# Trial notes: a nanobody against a lactococcin 972 family bacteriocin

Target, a lactococcin 972 family bacteriocin from Agromyces atrinae (possibly one domain of it): MKRKNSARAAAIATVTAALLLGGSGAAHAVTEYPEGGVWTYGVYEPGSTPYAYSTYKHSYKTHGSSVRTTSGILYRSPDKAPGQTAHVEEATGYLNNKFFYRVNG

Starting nanobody, numbered sequentially along the chain: QVQLVETGGGLVQPGGSLKLSCAASGSISSRSSVGWYRQAPGKQRELVATMGRGGRIISEDSVKGRFTISRDNAKNTVYLQMNSLKPEDTAVYYCNAENYSVSGTEYWGQGTQVTVSS

Co-folded model of the target and the binder:
């Protein structure tokens, strides 16, 4: 089995805050189920600062999540054991965030 | 270097309440998320609740409405208020802190036992 980087499902760029909310604060979460896990990601805005997040849980494989913010920097969760929740979030802009999950065997 | 120490566990009857505390030795970065996990015998360690740097809370469905995570940055302490406890909440509860960076770093406490039993 080839190890896939988290980018396969996350290659779908999500424009969440502006499209879902018409340019208002909080973005709705998107939930998908890649590779048998539960993946939730989006942008939320506590106060005046948007945060991009990526949350992934796989019940029987080591896994993780990441976000690339509008600055282009990739932020990673720690690698998490099966059954644990991988989560990462970081302050960013509303558009052109990238969201990732990863499954490691 | 951060050490996390949980307190507040114990034996409680069904329907009771406990408040867990997690004291950190050293500053938990404002970039950290904090959380509580639990592990019952023979089960995987699972998320109970986590609070992200921006304050977003993710909770396991079975504890929503019953358990509340909070943090006091001035006291470098994370809390878990557990209400309406059930026997299935019996587990060792672990405090966790995670710094998000290009490599990701996490810290765990040693755990505190919570037992819900009549």
């Amino acid at each position: 089995m080839k190890r896939k980087n988290s980018a396969r499902a996350a290659a779908i760029a999500t424009v969440t805050a502006a499209l879902l909310l018409g340019g208002s604060g909080a973005a709705h979460a998107v939930t998908e189920y890649p590779e048998g896990g539960v993946w939730t990601y989006g942008v939320y805005e506590p106060g005046s600062t948007p945060y991009a997040y990526s949350t992934y849980k796989h019940s029987y494989k080591t896994h993780g999540s990441s976000v690339r913010t509008t600055s282009g920097i990739l932020y990673r969760s720690p690698d998490k054991a099966p059954g644990q929740t991988a989560h990462v979030e970081e302050a960013t802009g509303y558009l052109n965030n990238k969201f990732f999950y990863r499954v490691n065997g | 270097q951060v050490q996390l120490v949980e307190t507040g566990g114990g034996l409680v009857q069904p329907g009771g309440s406990l408040k867990l505390s997690c004291a950190a030795s050293g500053s938990i970065s404002s970039r950290s998320s904090v959380g509580w996990y639990r592990q019952a015998p023979g089960k995987q360690r699972e998320l109970v609740a986590t609070m992200g740097r921006g304050g977003r809370i993710i909770s396991e469905d079975s504890v929503k409405g019953r358990f509340t995570i909070s943090r006091d940055n001035a006291k470098n302490t994370v809390y878990l208020q557990m209400n309406s406890l059930k026997p299935e909440d019996t587990a060792v509860y672990y405090c966790n802190a995670e710094n998000y960076s290009v490599s990701g770093t996490e810290y765990w406490g040693q755990g505190t036992q919570v037992t819900v039993s009549s």

Nothing here was tested at the bench: the structures and every effect on binding are a model's predictions.

## CDR2 along the target's strands

Trial 1 took isoleucine 58 to arginine, in CDR2. The substitution was predicted to weaken binding, so the starting design remained the parent sequence. Ile58 had packed against the target's Thr55 and His87, which lie on strands. The model could not place Arg58 reliably. A long, charged side chain probably suits this spot less well than a compact, apolar one.

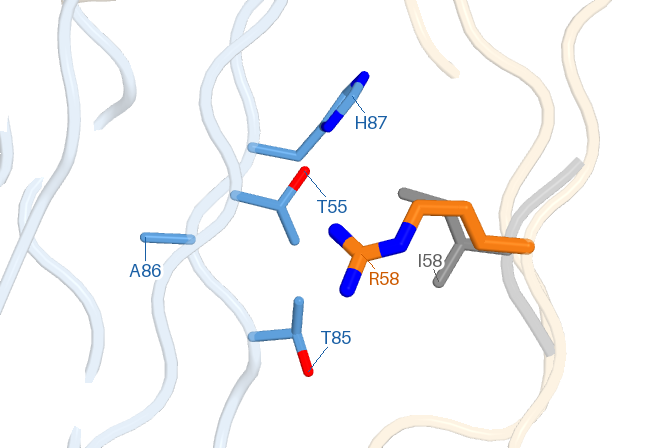
Close-up of isoleucine 58 to arginine, laid onto the earlier design's pose, with the old side chain gray, the new one orange and the target's Thr55, Thr85, Ala86 and His87 blue. The close-ups each come from a single predicted structure, whose polar contacts are dashed; the text counts only contacts that most of the models share.

Trial 2 took glycine 54 to tryptophan, also in CDR2. It was computed to be unfavorable, and the parent sequence was kept. Gly54 had used its backbone to hydrogen-bond the target's Tyr44 and Glu89. With tryptophan there, no trustworthy pose emerged. The likely problem was bulk, introduced where the binder's backbone lies close to the target.

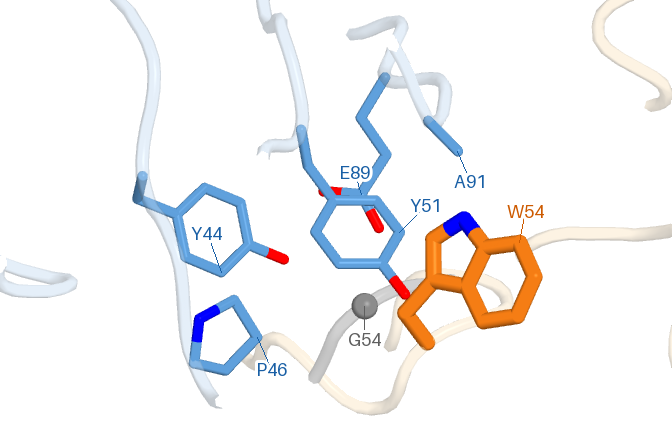
Close-up of glycine 54 to tryptophan, with the target's Tyr44, Pro46, Tyr51, Glu89 and Ala91.

## CDR3 and CDR2, side by side

Trial 3 took glutamate 98 to alanine, in CDR3. This substitution was predicted to be advantageous, and it was carried forward into the parent sequence. Glu98 had packed against the target's Pro78 and formed a salt bridge with its Lys80, both on a loop. Ala98 kept the packing and gave up the salt bridge. Elsewhere, the binder's Tyr100 gained packing on the target's Glu89, while Gly54 lost its backbone hydrogen bond to Tyr44 and Ile58 its packing on Thr55. A small apolar residue may simply suit Pro78, but these contacts do not fully explain the gain.

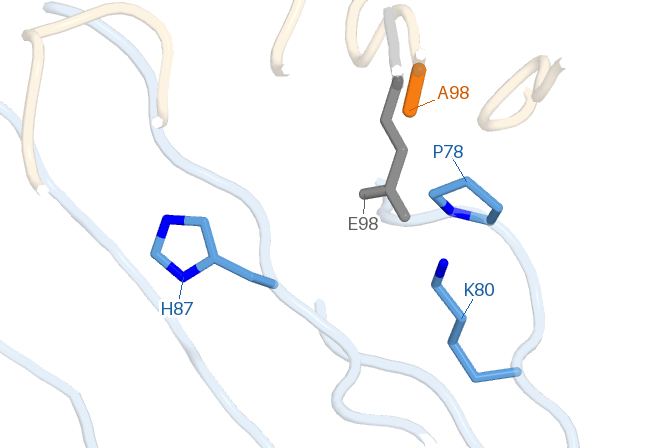
Close-up of glutamate 98 to alanine, with the target's Pro78, Lys80 and His87.

Trial 4 made two CDR2 substitutions together, arginine 53 to histidine and arginine 56 to leucine. The pair was predicted to bind more tightly, and both changes joined the parent sequence. Arg53 had made a salt bridge with the target's Glu90 and a backbone hydrogen bond to Glu89. His53 packed on Tyr51, Glu89 and Glu90 and hydrogen-bonded to Glu90. Leu56 kept what Arg56 had: a backbone hydrogen bond to the target's Tyr44 and packing on Tyr44 and Tyr53. Gly54 and Gly55 gained backbone hydrogen bonds to Tyr44, while the side chain of Tyr100 lost one to the backbone of His87. An apolar leucine plausibly sits more comfortably against two tyrosines than a charged arginine, but the trial cannot divide the benefit between the two positions.

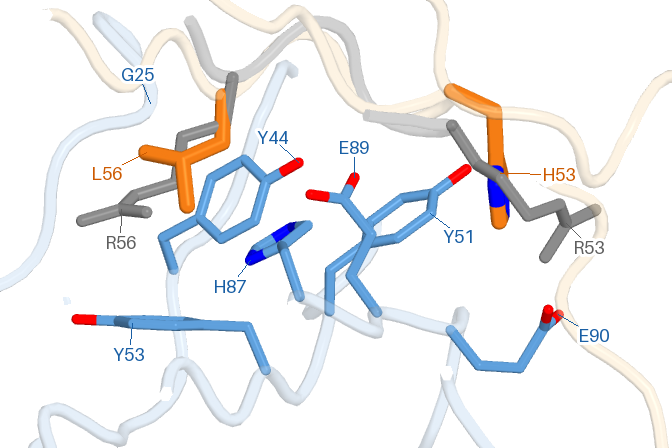
Close-up of arginine 53 to histidine and arginine 56 to leucine, with the target's Gly25, Tyr44, Tyr51, Tyr53, His87, Glu89 and Glu90.

Trial 5 took asparagine 99 to proline, in CDR3. It was predicted to strengthen binding by a large margin, and proline 99 was carried forward. Neither residue did more than graze the target's Arg76 and Pro78. Around them, Gly55 gained a backbone hydrogen bond to Glu89 and Asn96 gained a hydrogen bond to Lys80. In exchange, Tyr37 lost a hydrogen bond to Lys80, His53 lost one to Glu90, and Tyr100 no longer packed on His87. Since proline is a rigid residue, it may have steadied the loop, though the contacts alone do not show this.

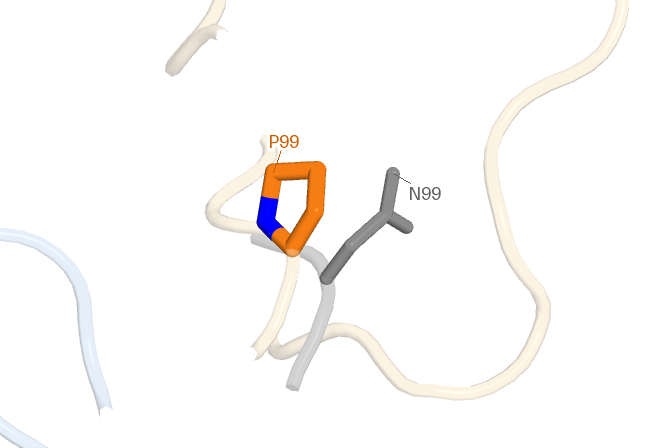
Close-up of asparagine 99 to proline, with no target residue near enough to be drawn.

Trial 6 took tyrosine 100 to valine, in CDR3. The variant was predicted to bind more weakly, and Tyr100 stayed in the parent sequence. Tyr100 had packed on the target's Val88 and Glu89; Val100 packed on Tyr75 instead. His53 gained packing on Glu89 and a side-chain hydrogen bond to its backbone, and Tyr37 regained its hydrogen bond to Lys80. Against that, Arg31 lost packing on Tyr75 and Glu90, and Asn96 lost its hydrogen bond to Lys80. The smaller valine, without an aromatic ring, probably could not replace the tyrosine's contacts.

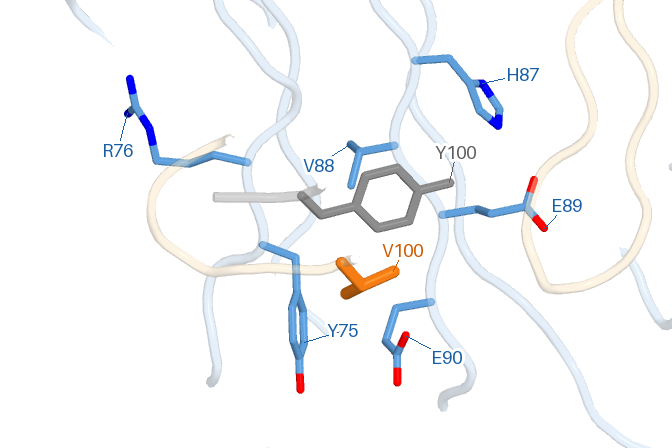
Close-up of tyrosine 100 to valine, with the target's Tyr75, Arg76, His87, Val88, Glu89 and Glu90.

Trial 7 took asparagine 96 to aspartate, in CDR3. It was computed to be strongly unfavorable, and the parent sequence did not change. Asn96 had hydrogen-bonded to the target's Lys80. Aspartate is similar in size and carries a charge opposite to lysine's, so it might have seemed a natural partner, yet the model found no dependable placement for it. The contacts leave this result unexplained.

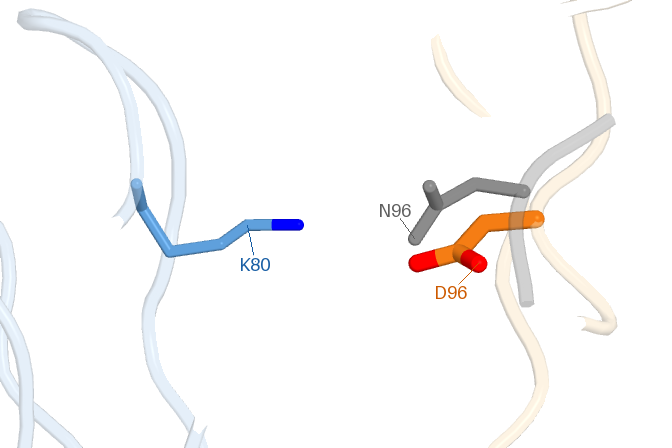
Close-up of asparagine 96 to aspartate, laid onto the earlier design's pose, with the target's Lys80.

## Neighbors in CDR2 and CDR3

Trial 8 took leucine 56 to tyrosine, in CDR2. The substitution was predicted to be severely damaging, and Leu56 was retained. Tyr56 kept the backbone hydrogen bond to the target's Tyr44 and still packed on that residue, but it touched His87 rather than Tyr53. Other contacts disappeared: Arg31 packing on Glu90, the Gln44 side chain's hydrogen bond to the backbone of Ser59, and Gly55's backbone hydrogen bond to Tyr44. The larger, more polar side chain may have disturbed its surroundings.

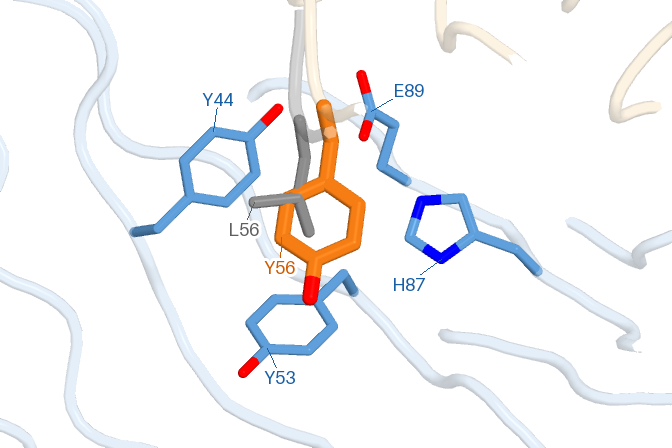
Close-up of leucine 56 to tyrosine, with the target's Tyr44, Tyr53, His87 and Glu89.

Trial 9 took serine 101 to tryptophan, in CDR3. A large loss of binding was predicted, and the parent sequence was kept. Ser101 had met the target's Arg76 through a hydrogen bond between the two backbones. Trp101 could not be positioned with confidence. Its size was probably hard to accommodate so close to the target strand.

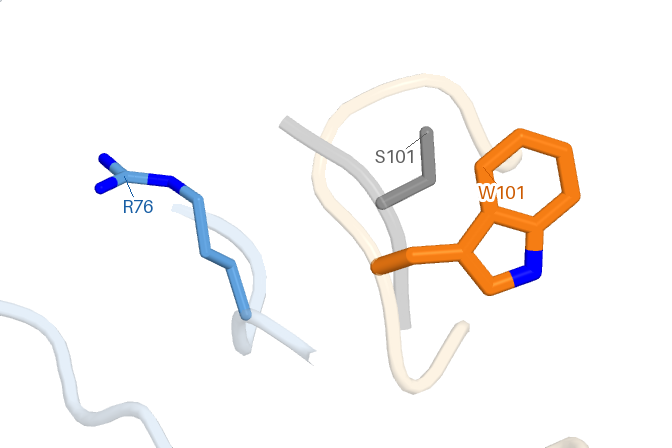
Close-up of serine 101 to tryptophan, with the target's Arg76.

Trial 10 took glycine 52 to histidine, in CDR2. It was predicted to weaken binding greatly, and Gly52 remained. The glycine had only brushed the target's His87 and Glu89, so little direct contact was at stake. No reliable pose was found for the histidine, perhaps because there was little room for a side chain.

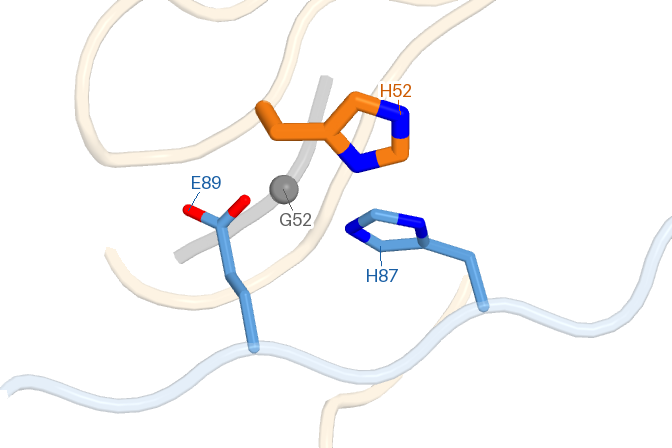
Close-up of glycine 52 to histidine, with the target's His87 and Glu89.

Trial 11 paired glycine 54 to threonine, in CDR2, with proline 99 to isoleucine, in CDR3. Together they were computed to be highly unfavorable, and neither was adopted. Thr54 kept hydrogen bonds to the target's Tyr44 and Glu89 and added packing on Pro46 and Tyr51. Ile99, like Pro99, only skimmed Arg76 and Pro78. Tyr100 gained packing on His87, but Gly55 lost its backbone hydrogen bonds to Tyr44 and Glu89, and Leu56 its packing on Tyr53. Added bulk at 54 or the loss of a rigid proline at 99 could be responsible; the trial does not say which.

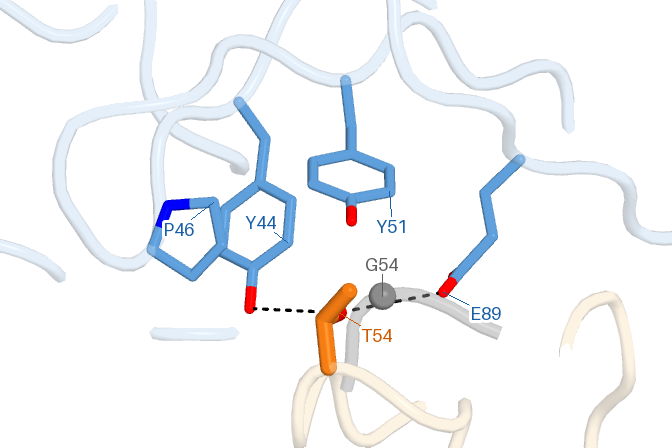
Close-up of glycine 54 to threonine, with the target's Tyr44, Pro46, Tyr51 and Glu89.

Trial 12 combined leucine 56 to valine with isoleucine 58 to tryptophan, both in CDR2. The pair was predicted to bind far more weakly, leaving the parent sequence as it was. Leu56 had packed on the target's Tyr44 and Tyr53, and Ile58 on Thr55 and His87. Neither replacement received a credible pose. One side chain became smaller and the other much larger, so either change in size might have spoiled the fit.

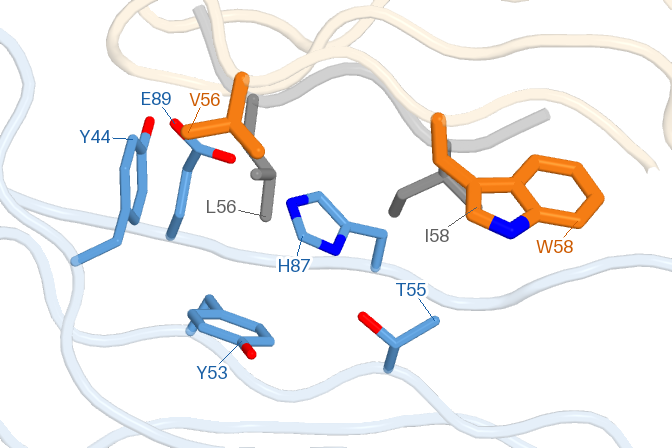
Close-up of leucine 56 to valine and isoleucine 58 to tryptophan, laid onto the earlier design's pose, with the target's Tyr44, Tyr53, Thr55, His87 and Glu89.

Trial 13 combined isoleucine 58 to proline, in CDR2, with asparagine 96 to glutamate, in CDR3. This too was predicted to be very damaging, and both original residues stayed. Ile58's packing on the target's Thr55 and His87 and Asn96's hydrogen bond to Lys80 were the contacts at risk, and the model settled neither new residue. Proline's rigidity may have been a poor match for position 58, but the two effects cannot be separated.

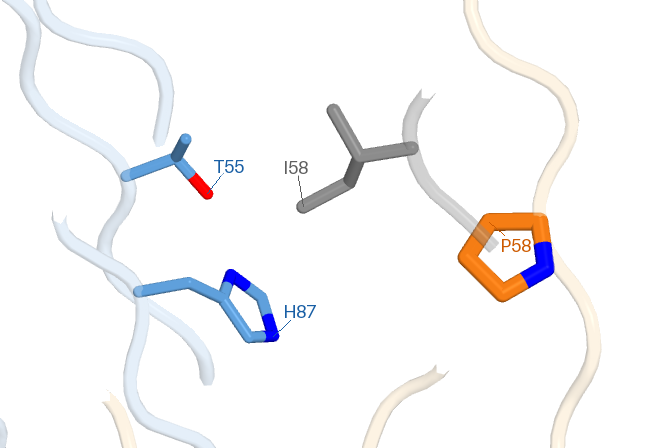
Close-up of isoleucine 58 to proline, laid onto the earlier design's pose, with the target's Thr55 and His87.

## CDR3 and CDR1

Trial 14 took alanine 98 to leucine, in CDR3. Binding was predicted to weaken sharply, and Ala98 was kept. The alanine had packed on the target's Pro78; the leucine had no confident placement. Both residues are apolar, so the added size is the likelier cause.

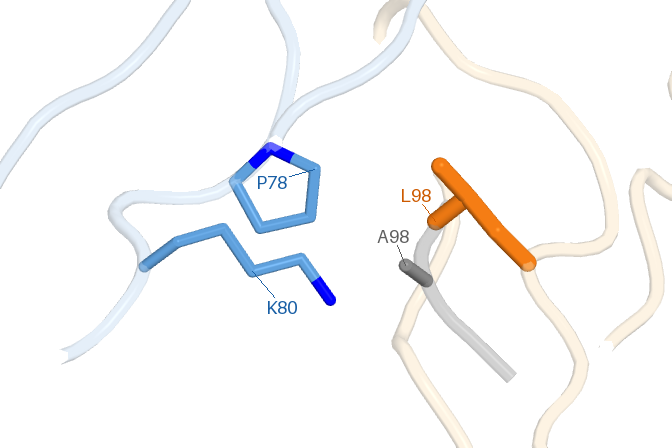
Close-up of alanine 98 to leucine, with the target's Pro78 and Lys80.

Trial 15 took valine 102 to threonine, in CDR3. The substitution was predicted to be tolerated, with essentially no change in binding, and it was not carried forward. Val102 had scarcely met the target's Arg76, whereas Thr102 packed on it. That extra contact brought no predicted benefit.

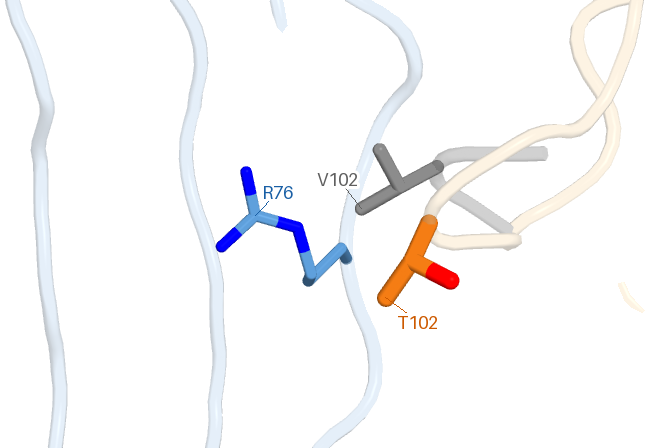
Close-up of valine 102 to threonine, with the target's Arg76.

Trial 16 joined serine 33 to glutamine, in CDR1, with serine 101 to asparagine, in CDR3. The double substitution was computed to be strongly unfavorable, and the parent sequence stood. Ser33 had lightly touched the target's His87, while Ser101 had made its backbone pairing with Arg76. The model could place neither new side chain reliably. Both are larger than serine, which may have caused crowding at one site or both.

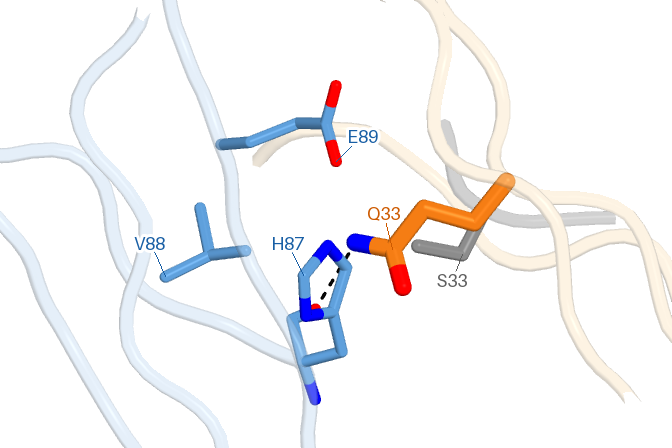
Close-up of serine 33 to glutamine, with the target's His87, Val88 and Glu89.

Trial 17 took serine 101 to glycine, in CDR3. Predicted binding was practically unchanged, and serine stayed in the parent sequence. Gly101 preserved the backbone-to-backbone hydrogen bond with the target's Arg76. The serine side chain therefore appears dispensable here.

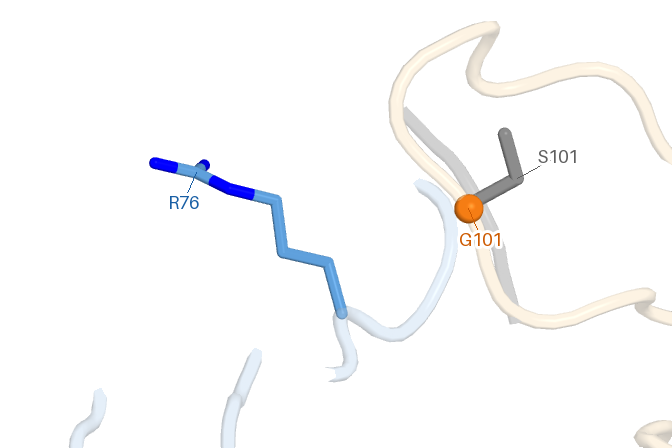
Close-up of serine 101 to glycine, with the target's Arg76.

Trial 18 took arginine 31 to asparagine, in CDR1. It was predicted to weaken binding severely, and Arg31 was kept. The arginine had packed on the target's Tyr75 and Glu90 and formed a salt bridge with Glu90; Asn31 merely grazed Glu90. Tyr100 gained packing on His87, but Gly55 lost its backbone hydrogen bond to Glu89 and Asn96 its hydrogen bond to Lys80. Asparagine is shorter and uncharged, so it could not replace the salt bridge.

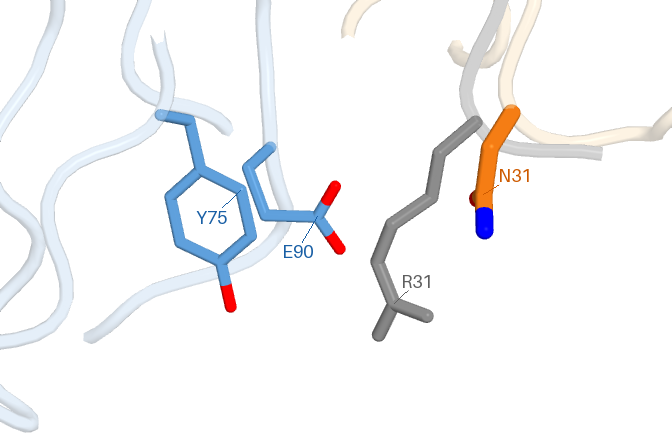
Close-up of arginine 31 to asparagine, with the target's Tyr75 and Glu90.

The best design overall was the parent sequence carrying histidine 53, leucine 56, alanine 98 and proline 99. It was predicted to bind far more tightly than the starting design.

Best design: QVQLVETGGGLVQPGGSLKLSCAASGSISSRSSVGWYRQAPGKQRELVATMGHGGLIISEDSVKGRFTISRDNAKNTVYLQMNSLKPEDTAVYYCNAAPYSVSGTEYWGQGTQVTVSS

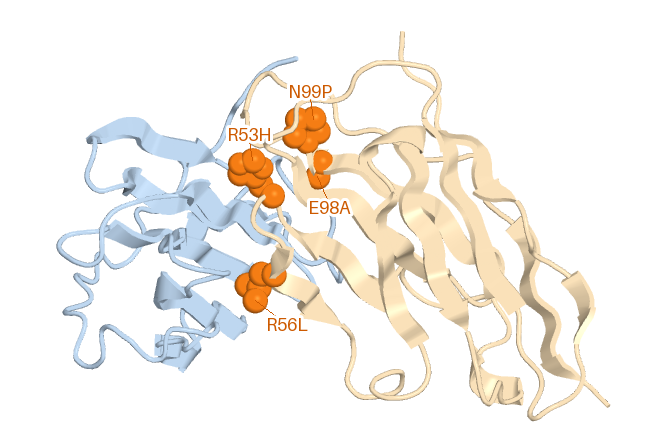
The whole final complex, with the target pale blue, the binder pale orange and the side chains that differ from the start shown as orange spheres.

## What this target wants from a binder

The predictions favor a positive charge at position 31, facing the target's Glu90. In CDR2, they favor glycine at 52 and probably at 54, where the backbone meets Tyr44 and Glu89. They also favor medium-sized apolar side chains: leucine at 56, against Tyr44 and Tyr53, and isoleucine at 58, against Thr55 and His87. Histidine at 53 came in alongside leucine 56, so its own value is unproven.

In CDR3, the predictions favor asparagine at 96 near Lys80, a small alanine at 98 against Pro78, proline at 99, and tyrosine at 100 against Val88 and Glu89. Position 101 should stay small, since its backbone does the work beside Arg76; position 102 accepted either valine or threonine. Glu106, which forms a salt bridge with Lys80 in the final model, was never varied.

What to avoid, on these predictions, is bulk at 52, 54, 98 and 101, arginine at 58, and aspartate at 96, even though Lys80 is close by. The warnings against valine at 56, tryptophan or proline at 58, glutamate at 96, isoleucine at 99 and glutamine at 33 are less certain, because each was tried only in a pair.